Q: What is the target, and where is its site?

A: It is a Fis family transcriptional regulator from Corynebacterium. The site spans helices and neighboring loops. All structures and binding effects here are computed, not measured.

Q: The target sequence is: MTRKEAEQTGEPSPAEPREQQPSRVEDLLSATNLLRFESTAPRTLGAKEDAIRAELGISPIRYYQKLNRAIDTPEAMQEFPLLTARLRRKRDSRADRRSGAHSD

The starting binder, a nanobody, is: EVQLLESGGGEVQPGGSLRLSCAASGFTFSIYLMHWYRQAPGKQREWVSTINPDDDTYYASSVKGRFTISRDNAKNTLYLQMSSLRAEDTAVYYCAKQLSPYRYSRGLGYWGQGTLVTVKP

The predicted pose of the binder on its target:
């Protein structure tokens, strides 16, 4: 039993825009794409890191650097408001602990 | 129409080597993430390896050090060099293309019919 499992989605439409071809991996890493990935990512660390490599084609370290910048964009707040707010709080709480530990 | 045609599978002894190929057409090959997946009978499809448009490569832990993904953009062909093969590598191997070059979509976009690799006991 071998059927294609690939979903060929998207409605056929004469008005559909022409495919835009990225020149680099950075085009796959829009804030929307990163937040969409984060929202559905596996919960265990190993599975998440494998998914980052397999689905985004970047290292986990690069992913978190990109995600940290993505959560400051207007499109992240607009499309993923609850997730973005949670991620900002987590980042800001971590920064406050670091500053408190050093300045006290 | 996107077409992906895998070849190079076969029977091999443990410790042996095979090279899989995937001939691609119907899209601009060089700008997409390309993947190898495999599925053993009765098991879920498993990610094996990915190559991105910058030619960075990534591997599942079970195959790292034994498998090498590569591609030839002039021939629109994706490769998987497999070495030190084990019985647990027995599966149908699938070439897969990312669904969109500028839009993340979880799961496979397009994939072929697969090529069977059997590692004899």
């Amino acid at each position: 039993m071998t059927r294609k499992e690939a979903e060929q989605t998207g409605e056929p439409s004469p008005a559909e825009p022409r495919e835009q071809q990225p020149s680099r991996v950075e085009d796959l890493l829009s804030a929307t794409n990163l937040l969409r990935f984060e929202s559905t990512a596996p919960r265990t660390l190993g599975a998440k890191e494998d998914a980052i490599r397999a689905e985004l084609g970047i290292s986990p370290i690069r992913y978190y650097q990109k995600l940290n910048r993505a959560i400051d964009t207007p499109e992240a707040m607009q499309e993923f408001p609850l997730l973005t707010a949670r991620l900002r709080r987590k980042r800001d709480s971590r920064a406050d602990r670091r500053s408190g530990a050093h300045s006290d | 129409e996107v077409q992906l045609l895998e070849s190079g599978g076969g029977e091999v002894q443990p410790g042996g080597s095979l090279r899989l190929s995937c001939a691609a057409s119907g899209f601009t090959f060089s700008i997409y993430l390309m993947h190898w997946y495999r599925q053993a009978p009765g098991k879920q499809r498993e990610w094996v390896s990915t190559i991105n448009p910058d030619d960075d490569t990534y591997y599942a832990s079970s195959v790292k050090g034994r498998f090498t993904i590569s591609r030839d953009n002039a021939k629109n062909t994706l490769y998987l060099q497999m070495s030190s093969l084990r019985a647990e590598d027995t599966a149908v191997y699938y070439c897969a293309k990312q669904l969109s070059p500028y839009r993340y979509s979880r799961g496979l976009g397009y994939w072929g019919q697969g090529t069977l690799v059997t590692v004899k006991p």

Numbering runs sequentially along each chain, without an antibody scheme. What happens on mutating the binder's isoleucine 31 to aspartate, tyrosine 32 to phenylalanine, proline 101 to isoleucine and tyrosine 104 to threonine?

A: Binder Tyr104 lies against target Asn33, Arg36, Phe37, Glu55 and Leu56, hydrogen bonding to Asn33 and Glu55; the others touch little. The mutant is predicted to be neutral, so the start remains the running best. In a shifted pose, Thr104 meets only target Thr40, but Asp31 forms a salt bridge with target Arg24, and Ile101 rests against target Asp27 and Leu28. Gains may offset losses.

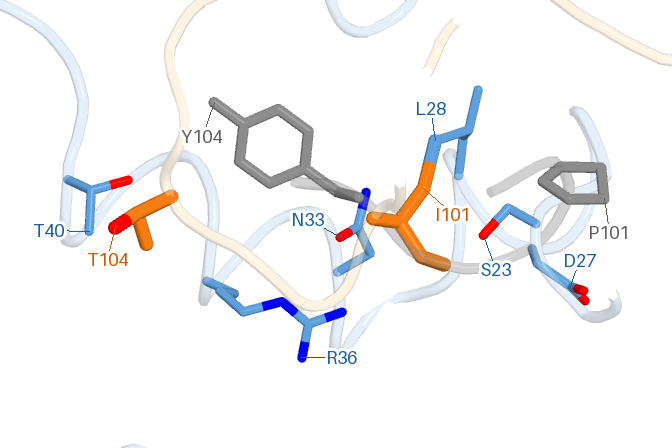
Tyrosine 104 to threonine and proline 101 to isoleucine (old gray, new orange), with target Asp27, Leu28 and Thr40 in blue. Throughout, dashed lines are the polar contacts of just the one model drawn; the text follows the consensus of the predictions, so the two can differ.

Q: What about isoleucine 31 to tyrosine with threonine 50 to glutamine?

A: Binder Ile31 grazes target Gln21, while Thr50 hydrogen bonds to the backbone of target Ala54. Predicted affinity falls sharply, and no reliable pose emerges. Glutamine may be too long for that bond, though either mutation could be responsible.

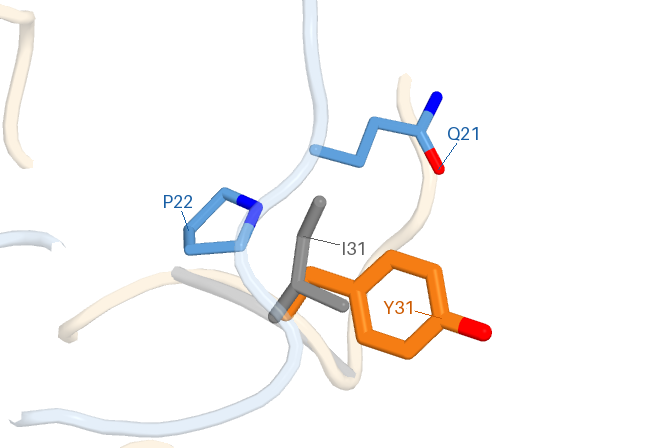
Isoleucine 31 to tyrosine, with target Gln21 and Pro22.

Q: And tyrosine 110 to phenylalanine?

A: Binder Tyr110 has no lasting target contact. The mutation is predicted to be neutral and is not kept. The pose shifts, but phenylalanine also finds no partner.

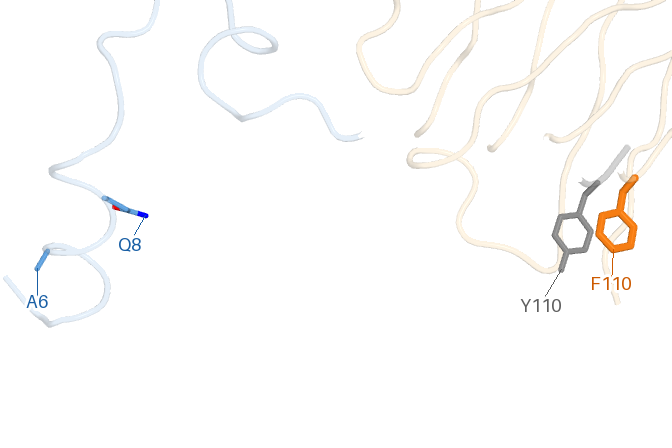
Tyrosine 110 to phenylalanine, with target Ala6 and Gln8.

Q: Asparagine 52 to glutamate?

A: Binder Asn52, in CDR2, touches target Val25 and hydrogen bonds to the Gly57 backbone. The calculation strongly disfavors the mutant and cannot place it confidently. Glutamate is longer, charged and unable to donate a hydrogen bond, so it probably fits poorly.

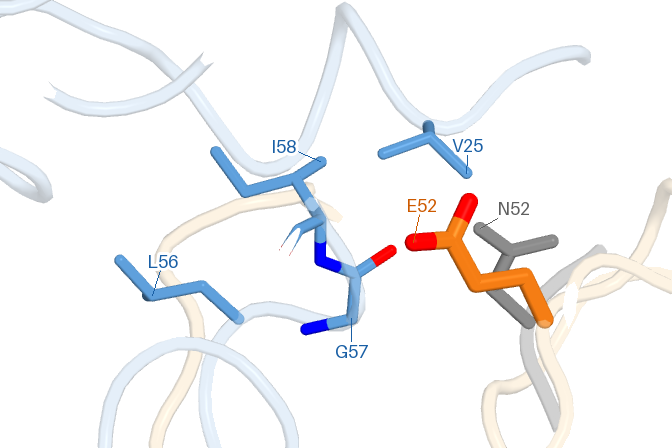
Asparagine 52 to glutamate, with target Val25 and Gly57.

Q: Aspartate 54 to histidine, serine 100 to alanine, glycine 109 to aspartate and tyrosine 110 to tryptophan?

A: The first three only brush the target, around Arg24, Leu28 and Ala6 respectively. The set is predicted to weaken binding greatly. The pose is uncertain, and those faint contacts do not explain the loss.

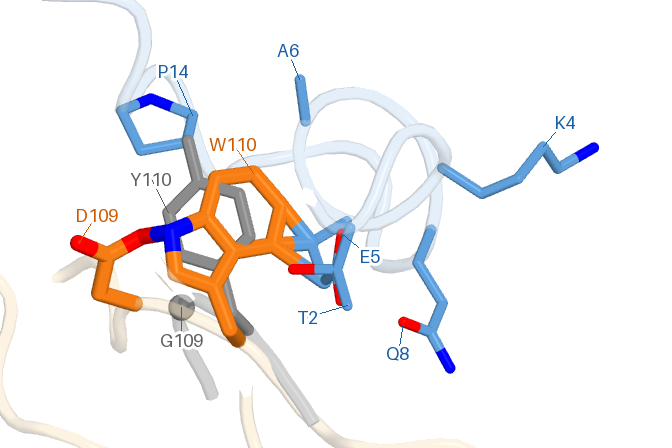
Tyrosine 110 to tryptophan and glycine 109 to aspartate, with target Glu5, Ala6 and Gln8.

Q: Tyrosine 32 to tryptophan, leucine 33 to methionine, tyrosine 58 to histidine and leucine 99 to isoleucine?

A: Binder Leu33 contacts target Leu28 and Leu56, and Tyr58 covers target Arg53, Gly57 and Ile58; the other two lack steady partners. Predicted affinity falls, with no dependable pose. Disturbed packing is a possible cause.

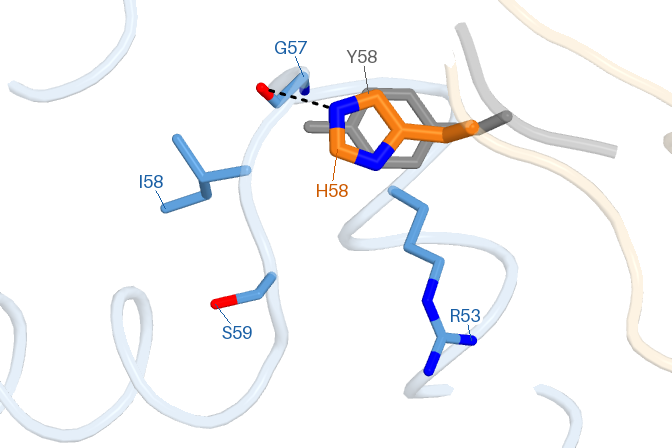
Tyrosine 58 to histidine, with target Arg53, Gly57 and Ile58.

Q: What does leucine 33 to aspartate do?

A: This CDR1 leucine rests against those two target leucines. The mutation is predicted to be highly deleterious. No convincing pose results, plausibly because burying a charge against hydrophobic side chains is costly.

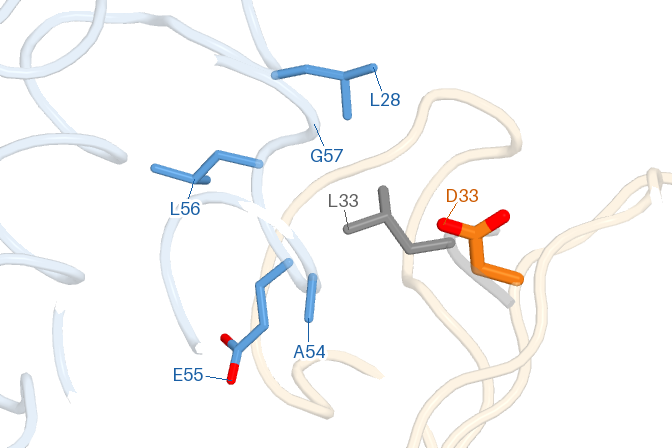
Leucine 33 to aspartate, with target Leu28 and Leu56.

Q: Tyrosine 32 to lysine, leucine 99 to lysine, tyrosine 104 to glutamate and arginine 106 to tyrosine?

A: Binder Tyr104 and Arg106 both engage target Glu55, the arginine through a salt bridge, and Arg106 also hydrogen bonds to target Thr40. The calculation disfavors this mutant, leaving its placement unclear. Losing the bridge while bringing another acid near Glu55 may contribute.

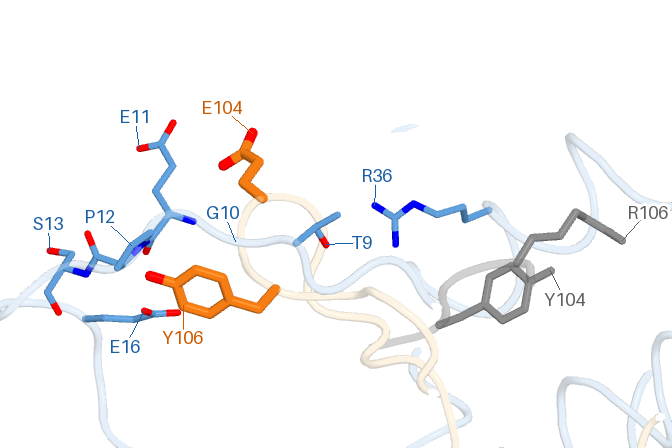
Arginine 106 to tyrosine and tyrosine 104 to glutamate, with target Glu11, Glu16 and Arg36.

Q: Threonine 50 to isoleucine, aspartate 54 to leucine, tyrosine 102 to leucine and arginine 103 to asparagine?

A: Binder Thr50 bonds to target Ala54, and the Tyr102 backbone to target Asn33; the others make glancing contacts. The combination is predicted to weaken binding and gives no trustworthy pose. Losing the threonine hydroxyl is one candidate cause.

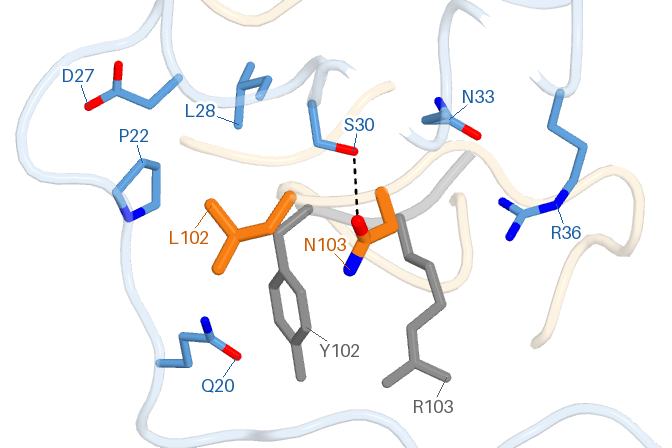
Tyrosine 102 to leucine and arginine 103 to asparagine, with target Asn33 and Arg36.

Q: Proline 53 to alanine, leucine 99 to tyrosine, serine 100 to aspartate and serine 105 to aspartate?

A: Binder Pro53 sits against target Val25, Ser100 skims target Leu28, and the others lack steady contacts. Predicted affinity rises, making this the running best. The pose shifts, with Ala53 against target Arg24 and Asp105 just reaching target Arg36, while Tyr99 and Asp100 have no stable partners. Added negative charge may suit this arginine-rich site, but no mutation is isolated.

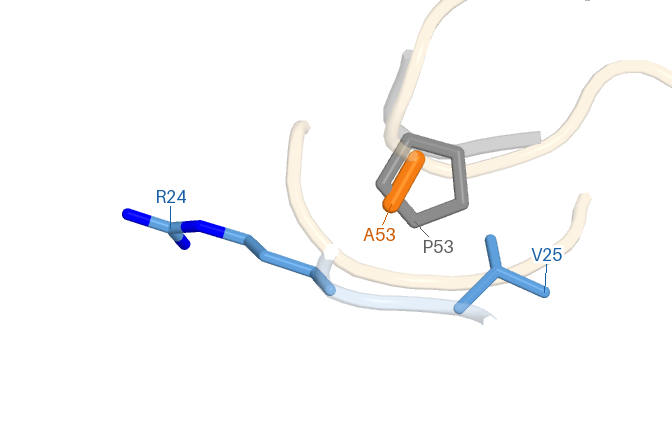
Proline 53 to alanine, with target Arg24 and Val25.

Q: From there, tyrosine 102 to threonine?

A: Binder Tyr102 now leans on target Leu28 besides bonding to Asn33. The mutation is predicted to be deleterious. Threonine keeps the backbone bond but loses Leu28, suggesting that the ring supplies useful packing.

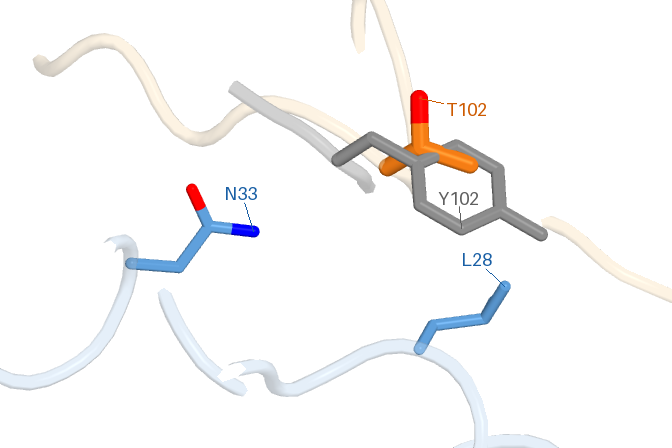
Tyrosine 102 to threonine, with target Leu28 and Asn33.

Q: Arginine 103 to glutamine with tyrosine 104 to isoleucine?

A: Binder Arg103 sits near the like-charged target Arg36, and Tyr104 retains its broad contacts. Predicted affinity drops steeply. In a shifted pose, Ile104 touches target Leu28, Asn33 and Leu56 but loses Arg36, Phe37 and both hydrogen bonds. That probably outweighs any relief of repulsion.

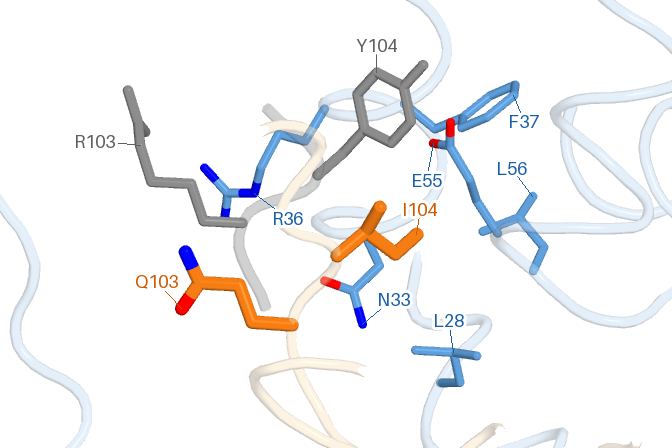
Tyrosine 104 to isoleucine and arginine 103 to glutamine, with target Arg36, Phe37 and Glu55.

Q: Isoleucine 31 to leucine, asparagine 52 to glutamine, aspartate 55 to phenylalanine and tyrosine 58 to alanine?

A: Binder Ile31 now contacts target Arg24, Asn52 and Tyr58 both meet target Gly57, and Asp55 has no steady partner. The calculation heavily disfavors the set and settles on no pose. Lengthening residue 52 may spoil its hydrogen bond, though the other mutations could matter too.

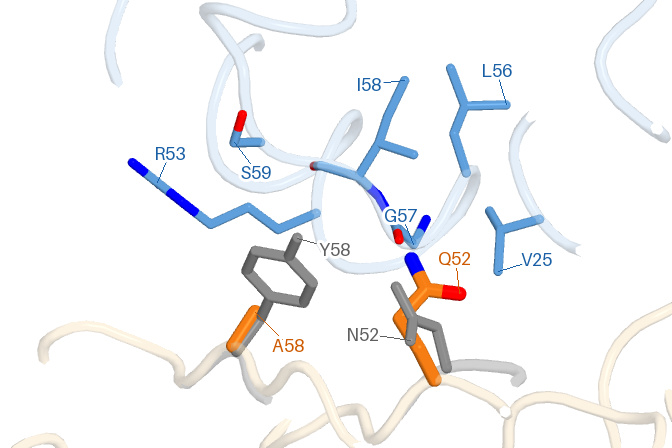
Asparagine 52 to glutamine and tyrosine 58 to alanine, with target Val25, Arg53 and Gly57.

Q: And tyrosine 58 to asparagine?

A: Binder Tyr58 covers target Arg53, Gly57 and Ile58 and hydrogen bonds to the Ser59 backbone. The mutation is predicted to strengthen binding and joins the running best. Asparagine keeps only the Arg53 contact, so the contacts do not explain the gain.

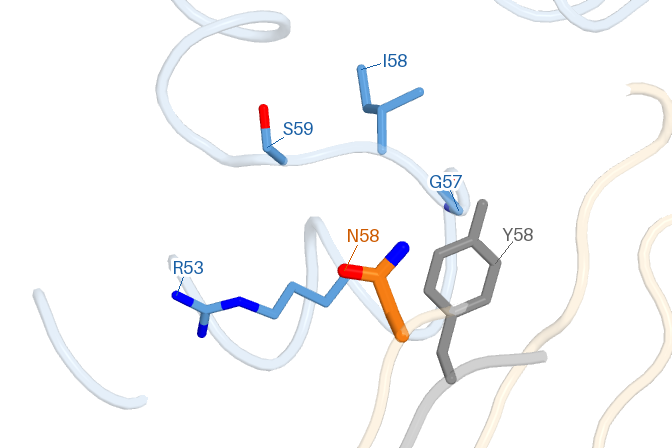
Tyrosine 58 to asparagine, with target Arg53, Gly57, Ile58 and Ser59.

Q: Alanine 53 to proline with glycine 109 to isoleucine?

A: Binder Ala53 touches target Arg24, while Gly109 has no consistent contact. The calculation favors the pair, giving a new running best. Pro53 reaches both target Arg24 and Val25, Ile109 finds no partner, and binder His35 loses its hydrogen bond to target Ala54. Proline's wider packing may help, but the two effects are not separated.

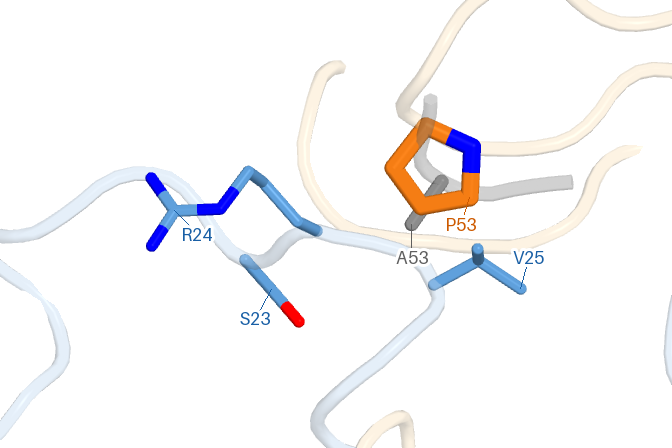
Alanine 53 to proline, with target Ser23, Arg24 and Val25.

Q: Isoleucine 31 to tyrosine with proline 53 to alanine?

A: Binder Ile31 now rests on target Ser23, and Pro53 on target Arg24 and Val25. The pair is predicted to weaken binding severely, with no credible pose. Alanine is accommodated earlier, whereas both Tyr31 mutants fare badly, so the bulky ring is suspect, though never tested alone.

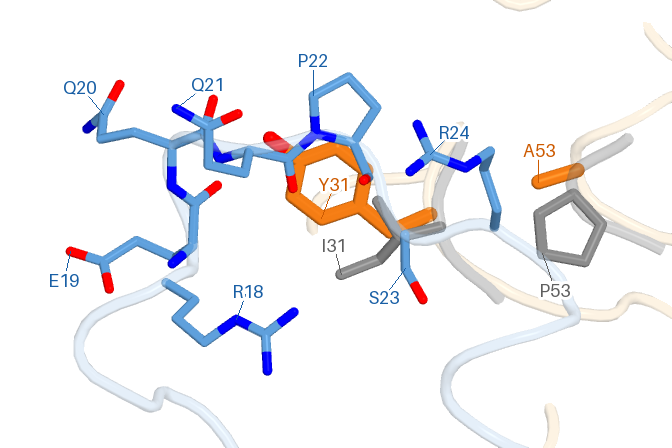
Isoleucine 31 to tyrosine and proline 53 to alanine, with target Gln21, Ser23 and Arg24.

Q: Aspartate 100 to methionine with proline 101 to phenylalanine?

A: Both binder residues lightly touch target Leu28. Predicted affinity falls sharply, and the pose is unresolved. Such slight contacts explain little; the mutations may reshape CDR3.

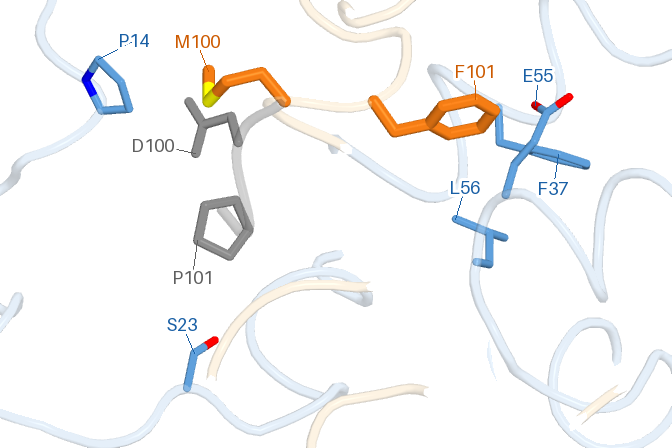
Proline 101 to phenylalanine and aspartate 100 to methionine, with target Pro14, Phe37 and Leu56.

Q: Threonine 50 to phenylalanine?

A: Binder Thr50 still hydrogen bonds to the backbone of target Ala54. The mutation is predicted to be strongly deleterious, with no reliable placement. Phenylalanine lacks the hydroxyl and probably crowds the target helix.

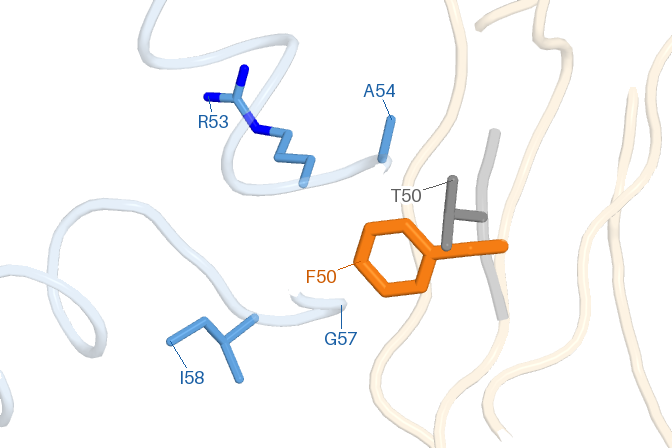
Threonine 50 to phenylalanine, with target Arg53, Ala54 and Gly57.

Q: Which design ranks best overall?

A: It carries tyrosine 58 to asparagine, leucine 99 to tyrosine, serine 100 to aspartate, serine 105 to aspartate and glycine 109 to isoleucine. The calculation favors it far above the start, with moderate confidence in its interface.

Its sequence is: EVQLLESGGGEVQPGGSLRLSCAASGFTFSIYLMHWYRQAPGKQREWVSTINPDDDTNYASSVKGRFTISRDNAKNTLYLQMSSLRAEDTAVYYCAKQYDPYRYDRGLIYWGQGTLVTVKP

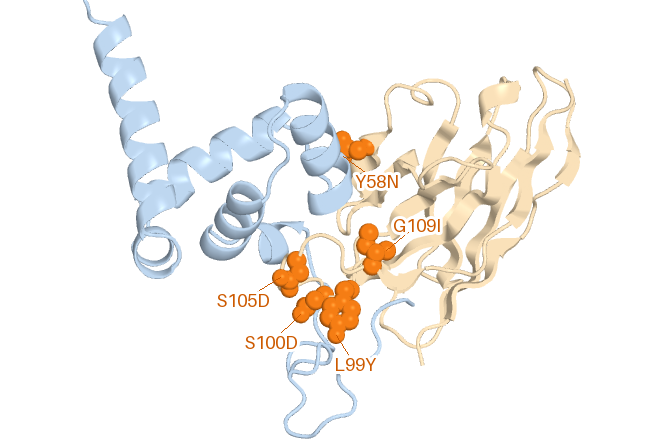
The final complex, with the target pale blue, the binder pale orange and side chains that differ from the start as orange spheres.

Q: What does this target want from a binder?

A: The predictions favor compact polar residues at binder positions 50 and 52, threonine and asparagine, bonding to the target backbone at Ala54 and Gly57. Around them, nonpolar Leu33, Trp47 and Pro53 meet target Leu56, Ala54 and Val25 respectively, and Asp56 pairs with target Arg62. Asparagine is preferred to tyrosine at binder position 58.

In CDR3, they favor tyrosines at 102 and 104 around target Asn33, with Arg106 holding target Thr40 and Glu55. Replacing Tyr104 is tolerated only alongside other mutations in a shifted pose.

They disfavor acids at binder positions 33 and 52, a large ring at 50, threonine at 102 and, less certainly, tyrosine at 31.